Q: How can a nanobody grip a site that mixes greasy helix faces with charged, polar loops? The target is an Fe-S oxidoreductase from Actinomycetes.

Target: MRSRTARTAEERALERLEDLYAELPTLSCLGLCEKSCHQHIDASALERRRLLAKGVDLDAPTPDGACPALSRTFGAGRCSVHAIRPTICRLWGVSAAMPCEHGCVPDGGRVSDAQAMRWMLTSYDIGGHADTSPDVRALLEQCLADEHASALLSRYLRGDRSITAQLRDRILQLRVGPPHPS

Starting nanobody: QVQLQESGGGLVQPGGSLRLSCAASGFIFFLDPMSWVRQAPGEGREWVSGIGSVGGSTDYADSVKGRFTIARDNVKNTLYLLMDSLKSDDTAVYYCAKGKRPFGTTPPEEVESWGQGTQVTVSS

Here is the predicted structure of the unmutated complex.
Amino acid sequence: MRSRTARTAEERALERLEDLYAELPTLSCLGLCEKSCHQHIDASALERRRLLAKGVDLDAPTPDGACPALSRTFGAGRCSVHAIRPTICRLWGVSAAMPCEHGCVPDGGRVSDAQAMRWMLTSYDIGGHADTSPDVRALLEQCLADEHASALLSRYLRGDRSITAQLRDRILQLRVGPPHPS
Amino acid sequence: QVQLQESGGGLVQPGGSLRLSCAASGFIFFLDPMSWVRQAPGEGREWVSGIGSVGGSTDYADSVKGRFTIARDNVKNTLYLLMDSLKSDDTAVYYCAKGKRPFGTTPPEEVESWGQGTQVTVSS
Repeated sequence: MRSRTARTAEERALERLEDLYAELPTLSCLGLCEKSCHQHIDASALERRRLLAKGVDLDAPTPDGACPALSRTFGAGRCSVHAIRPTICRLWGVSAAMPCEHGCVPDGGRVSDAQAMRWMLTSYDIGGHADTSPDVRALLEQCLADEHASALLSRYLRGDRSITAQLRDRILQLRVGPPHPS
Repeated sequence: QVQLQESGGGLVQPGGSLRLSCAASGFIFFLDPMSWVRQAPGEGREWVSGIGSVGGSTDYADSVKGRFTIARDNVKNTLYLLMDSLKSDDTAVYYCAKGKRPFGTTPPEEVESWGQGTQVTVSS
């Protein structure tokens, strides 16, 4: 019998993560998204460990609060680990709610905001959460599963603030369940 | 309209503790990264701490790491800063800040909205 050595749970998770990355739309991105790197980068635990193994600690403080992977050694800011960047860094430009500041879009066009959010949630399912509030995941899953909330959420993420009260009210309805019959 | 209202500042002795609160309204709080920024007399604004939205990741300036804790309550739409082991160098007006984009932690240059601030004074 030709058998393979059983892979560790982490090795299986890394394979699933690479499968997720291969599922994402292809962009002609040159790693020039400097402005998006002037913030803390949310990433799964697995993604954080992967970057740490390459010498990038996403939790390391920087003087201006920028991502530790942002390098200006070559003049303009570049991501020093662009090839293994976390899921969220691969989603800029992919949906209308997450525009690339350089105008990048996938060759096949943008996908829905809901699909982009589902890929984010999948990355945390694969790689583990650093989430300190498990209710955020539950609320987002409920919004994505509810057609009305998902439509409002997409508009909100694209900058439409006129529906903020409607979205808030719908989220509250989802948390308490259907109203009682009168 | 985005509204951010800080509270909980005051006068405290060195080594003391305070808990700052920031009541947030006018946006969907749990979707946005939030941060604390401070400004000491005669100085520019200094990033203190940030907390992510979906992932919940936290980050701290070196000057406060190990002493300050950022937290959020997405049910009450409130951001917190628990300050322990306070020093005179921590004397400043502390501001709650909302980032421009979902996901991640906003540095001061990318802040969309600021609160009015709450004074923290650490005196010997």

A: It must bury nonpolar surface without stranding polar groups. All structures here are model-generated, and their binding effects are predicted, not measured. Numbering is sequential along each chain, and mutations are always the binder's.

Q: What do I51L in CDR2 and G104R in CDR3 do?

A: Binder I51 has no steady contact, and G104 grazes target H40 and D42. The pair is predicted to be neutral, so the start remains the current lead. L51 stays out of contact, and R104 only brushes target D59.

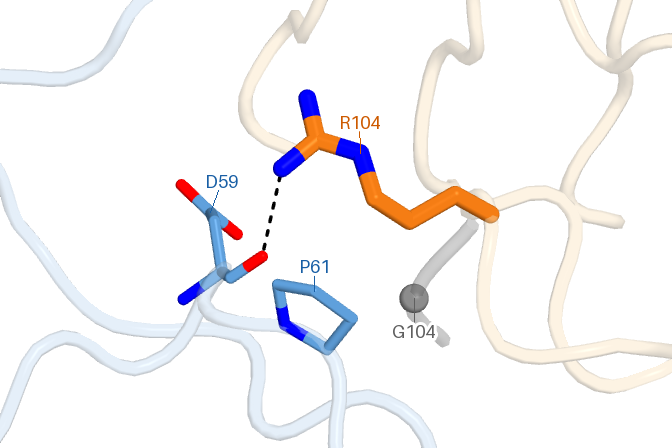
G104R near target D59 and P61, with the old binder overlaid on the new pose (old side chain gray, new orange, target blue). Here and below, any dashes link polar atoms that lie close in one sampled model; the text goes by what most predictions agree on, which may be fewer bonds.

Q: And S53D with D59N, both in CDR2?

A: Binder S53 skims target D42 and V136, while binder D59 rests on target H40. Predicted affinity falls steeply, and no reliable pose emerges. Repulsion between the new aspartate and target D42 may contribute.

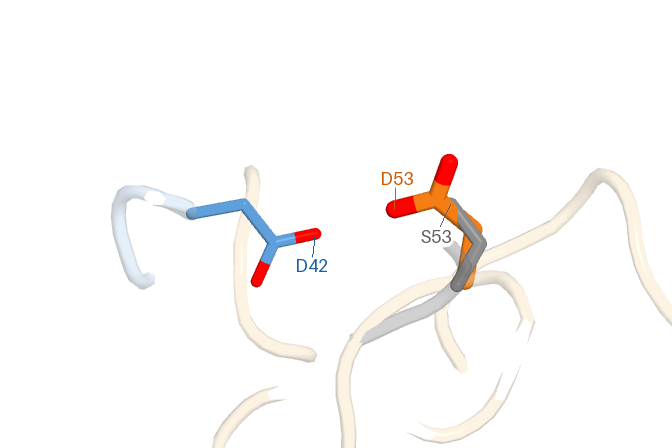
S53D overlaid on the earlier pose, beside target D42.

Q: What about D59L with P108R?

A: Binder D59 lies against target H40, and P108 in CDR3 has no regular partner. The modelled interface improves, making this the current lead. L59 packs against target D59, and R108 takes over target H40. Losing an acid and adding a base probably suits this acidic loop.

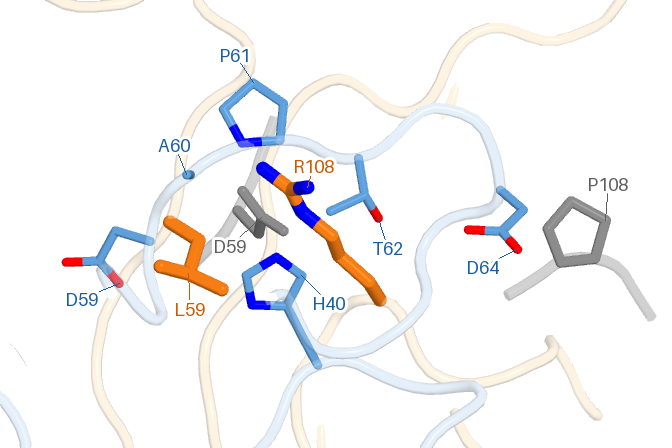
D59L and P108R with target H40, D59, P61 and D64.

Q: How about L31W with F103L?

A: L31 in CDR1 touches target L153 and Y156, and F103 in CDR3 meets target M117, M120 and L157. This design ranks far worse and has no dependable pose. Tryptophan may crowd one hydrophobic patch while leucine underfills the other.

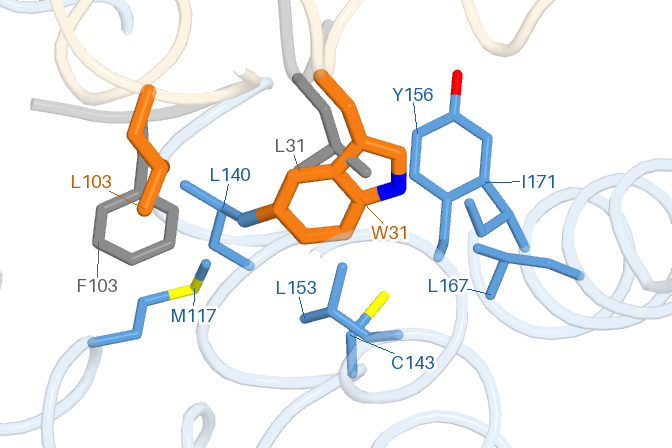
L31W and F103L with target M117, L153 and Y156.

Q: What happens with G55Y and V111I?

A: The backbone of G55 in CDR2 hydrogen-bonds to target H129; V111 in CDR3 has no stable contact. Predicted affinity rises, and both mutations join the current lead. In a shifted pose, Y55 packs against target D42, A43, S44, S123 and Y124, and hydrogen-bonds to S123 and A130. The backbone of binder residues 53–56 bonds to target D42. Since I111 remains out of contact, the tyrosine is the likelier contributor.

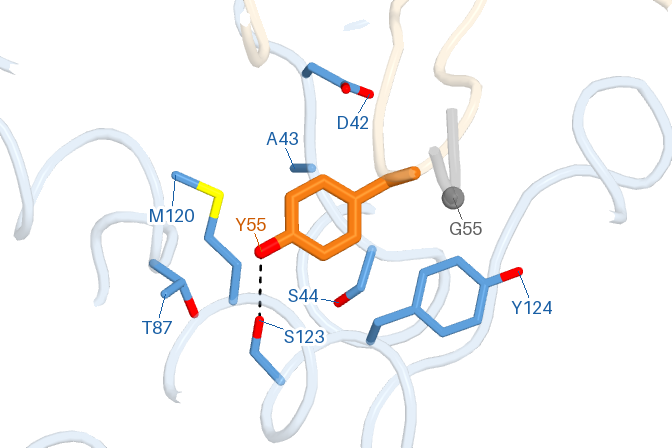
G55Y among target D42, S44, S123 and Y124.

Q: And I28T with G104K?

A: I28 in CDR1 nestles against target Y156, L167, R168 and I171, and G104 shares a backbone hydrogen bond with target D42. The modelled interface deteriorates sharply. In a different pose, T28 merely grazes target R168, and K104 finds no steady partner. Lost hydrophobic packing and the lost bond could both matter.

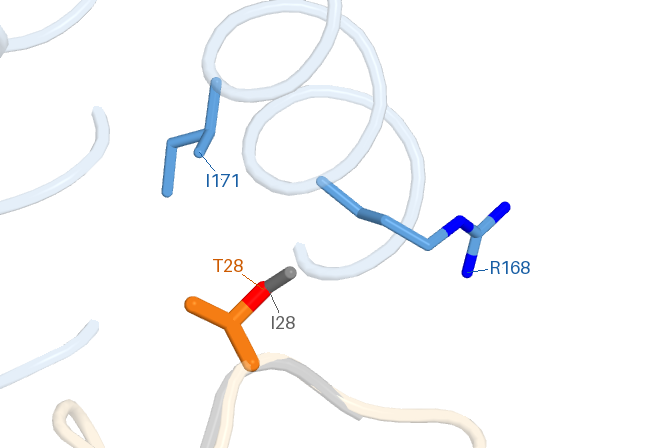
I28T near target R168 and I171, with the old binder overlaid on the new pose.

Q: What of Y55H with G104A?

A: Binder Y55 spans target D42 to S44, S123 and Y124, while G104 bonds to target D42. The pair is predicted to be strongly deleterious. The pose shifts, H55 contacts target Y124 and H129, and A104 loses its bond. Histidine may be too small, or CDR3 may need glycine's flexibility.

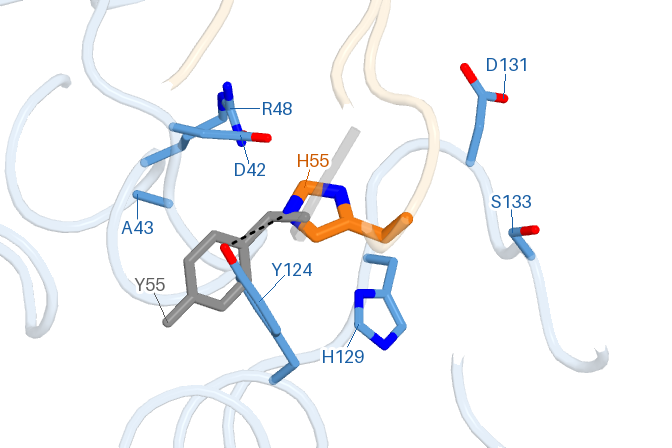
Y55H with target D42, Y124 and H129.

Q: How do G26Y and F30M in CDR1 fare?

A: G26 brushes target T164, and F30 covers target V136, L139 and L140. The design ranks much worse. Y26 packs against target T164, but M30 misses target L140, and the shifted CDR2 loses bonds to target D42. Flexible methionine may replace the ring poorly.

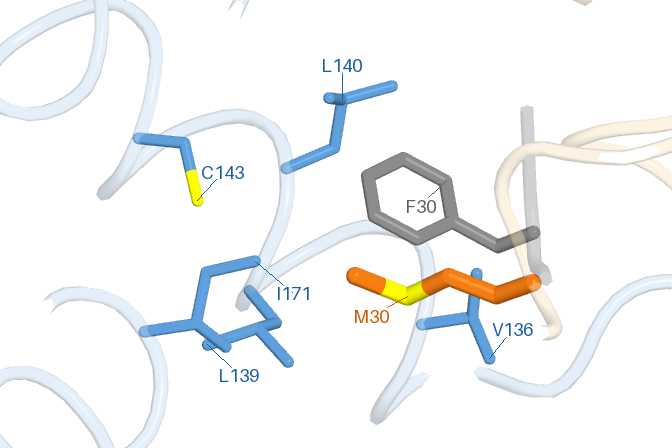
F30M against target V136, L139 and L140.

Q: And S57G with P107G?

A: S57 in CDR2 hydrogen-bonds to target D42 and A43; P107 in CDR3 has no consistent contact. The pair is predicted to be beneficial and enters the current lead. G57 keeps a backbone bond to target D42, though binder residues 53–55 lose theirs. Binder T106 gains contacts with target H40 and D42, and framework W47 with target P61. The glycines may let both loops settle differently.

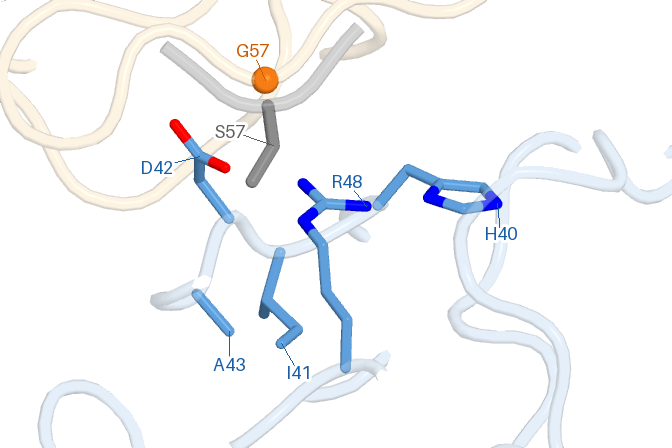
S57G beside target H40, D42 and A43.

Q: What about G26D with L59D?

A: G26 skims target T164, while L59 lies against target H40, D59 and P61. Predicted affinity falls a long way. D26 still hardly touches the target, but the pose shifts and binder D59 sits near target D59, suggesting charge repulsion.

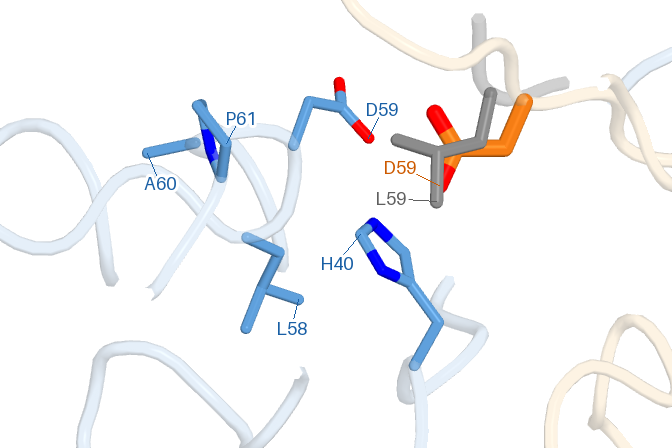
L59D facing target H40, D59 and P61.

Q: And F27W with Y55K?

A: F27 in CDR1 grazes target Y156 and T164; Y55 now fits among target D42, A43, S44, M120 and Y124. The modelled interface deteriorates greatly. W27 stays marginal, while K55 forms a salt bridge with target D42 in a shifted pose. That charge pair apparently cannot replace the ring's broad packing.

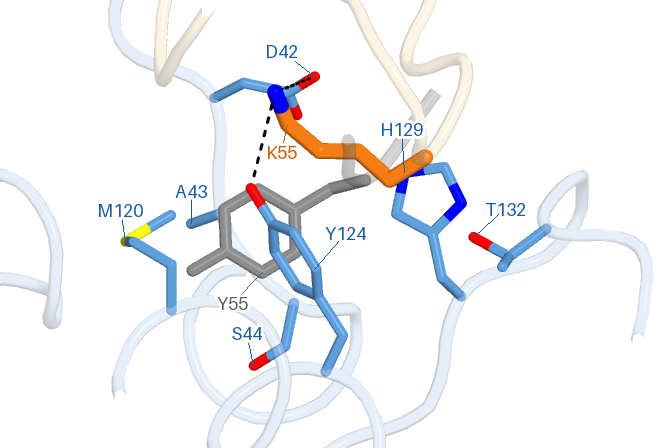
Y55K with target D42, Y124 and H129.

Q: What do F30I and Y55G do together?

A: F30 touches target V136, L139, L140 and I171, and Y55 fills its niche between target D42 and Y124. This ranks far worse. I30 keeps only target V136 and L139, and G55 makes just glancing contacts. Both probably leave space unfilled.

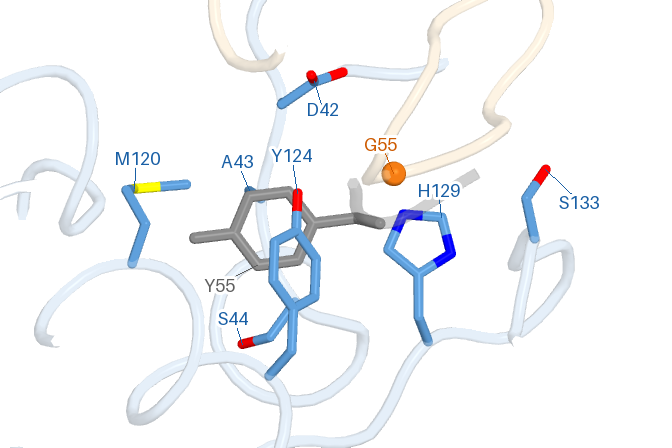
Y55G near target D42, S44, M120 and Y124.

Q: And if Y55G comes with T105F instead?

A: Y55 occupies that same niche, and T105 in CDR3 leans on target Q39. Predicted affinity falls. G55 bonds through its backbone to target H129, while F105 reaches target Q39, I41 and W92. The added packing seems insufficient to offset the missing tyrosine.

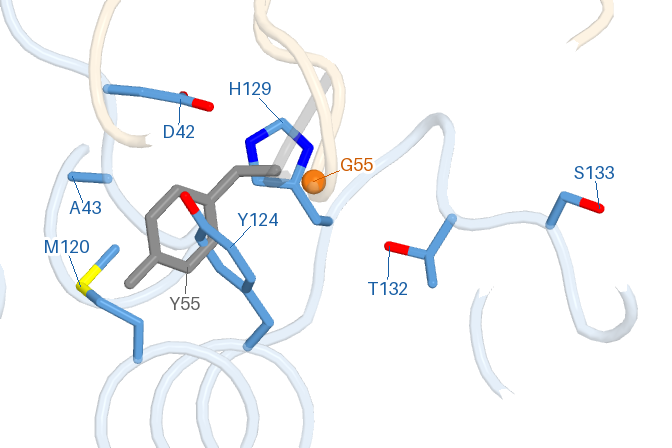
Y55G with target D42, Y124 and H129.

Q: How about F27Y with L59Y?

A: F27 lightly touches target Y156 and T164, and L59 contacts target H40, D59 and P61. The combination is predicted to be highly deleterious. Y27 remains peripheral. Y59 hydrogen-bonds to target D42 and R48, but binder W47 leaves target P61, and binder T106 and R108 each lose a bond. The larger ring may disturb its neighbours.

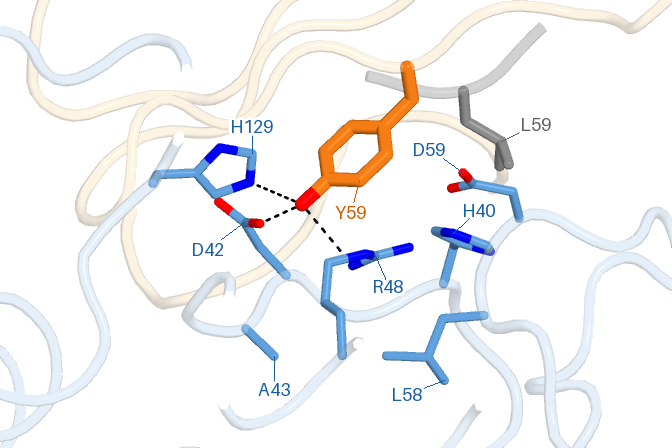
L59Y among target D42, R48 and D59.

Q: And F27S with F30I?

A: F27 skirts target Y156 and T164, while F30 covers target V136, L139, L140 and I171. Predicted affinity falls sharply. S27 has no steady contact, and as the pose shifts, binder I30 and I28 both lose target I171. Isoleucine may lack reach, and F27 may help shape CDR1.

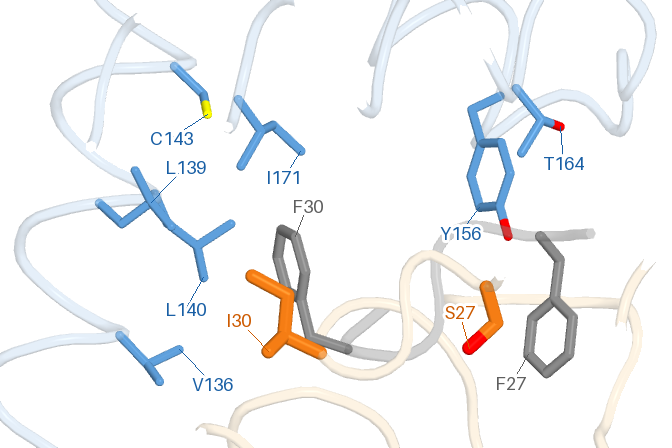
F30I and F27S with target V136, L140, Y156 and I171.

Q: What about I28M with R108G?

A: I28 contacts target Y156, L167, R168 and I171. R108 rests on target H40 and G65 and bonds to the target backbone at T62 and P63. The design ranks much worse. The pose shifts, M28 misses target I171, and G108 holds nothing steadily. Either loss could be responsible.

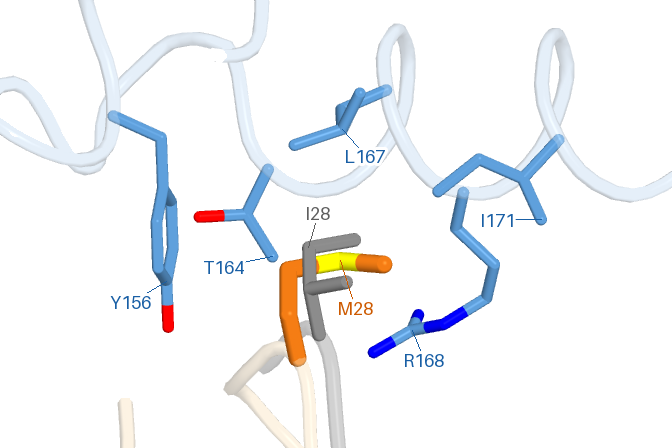
I28M beside target Y156, L167, R168 and I171.

Q: And Y55I with T106M?

A: Y55 packs its niche and bonds to target S123; T106 bonds to the backbone of target H40 and touches target D42. The modelled interface deteriorates. I55 packs against only target Y124 and H129, and M106 lies along target H40 to D42 without those bonds. Nonpolar bulk alone seems a poor substitute.

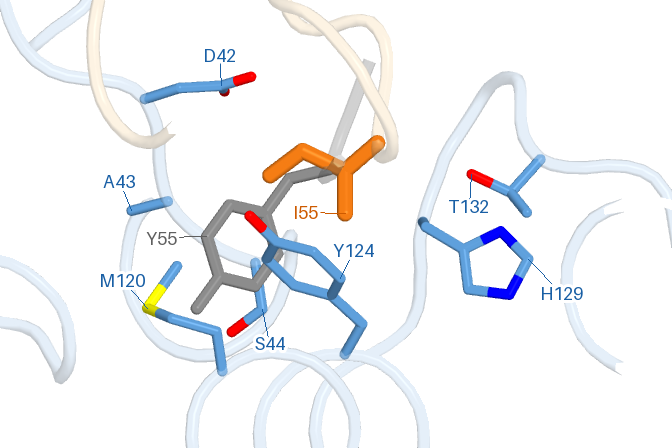
Y55I with target D42, Y124 and H129.

Q: Which design ranks best overall?

A: The one carrying G55Y, S57G, D59L, P107G, P108R and V111I, which ranks far better than the start and has a confidently predicted interface.

Its sequence: QVQLQESGGGLVQPGGSLRLSCAASGFIFFLDPMSWVRQAPGEGREWVSGIGSVYGGTLYADSVKGRFTIARDNVKNTLYLLMDSLKSDDTAVYYCAKGKRPFGTTGREEIESWGQGTQVTVSS

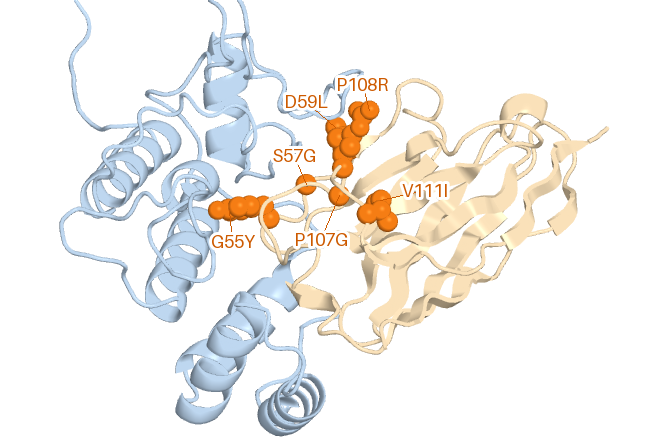
The final complex, with the target pale blue, the binder pale orange and side chains differing from the start as orange spheres.

Q: What does this target want from a binder?

A: Because the mutations come in pairs, individual roles are inferred. On the target's helices, the predictions favor closely fitting hydrophobic side chains: binder I28 and F30 around target I171, L31 against target L153 and Y156, and F103 against target M117 and M120. Between target D42 and Y124 they favor binder Y55, which offers both a broad ring and a hydroxyl.

Along the target's polar loops, they favor binder G56, G57 and G104 presenting backbone to target D42, L59 against target P61, and T106 and R108 bonding to the target backbone. They disfavor an acid or a bulky ring at binder position 59, smaller or more flexible replacements for the aromatics at 30 and 55, and new polar contacts that come at the cost of existing packing.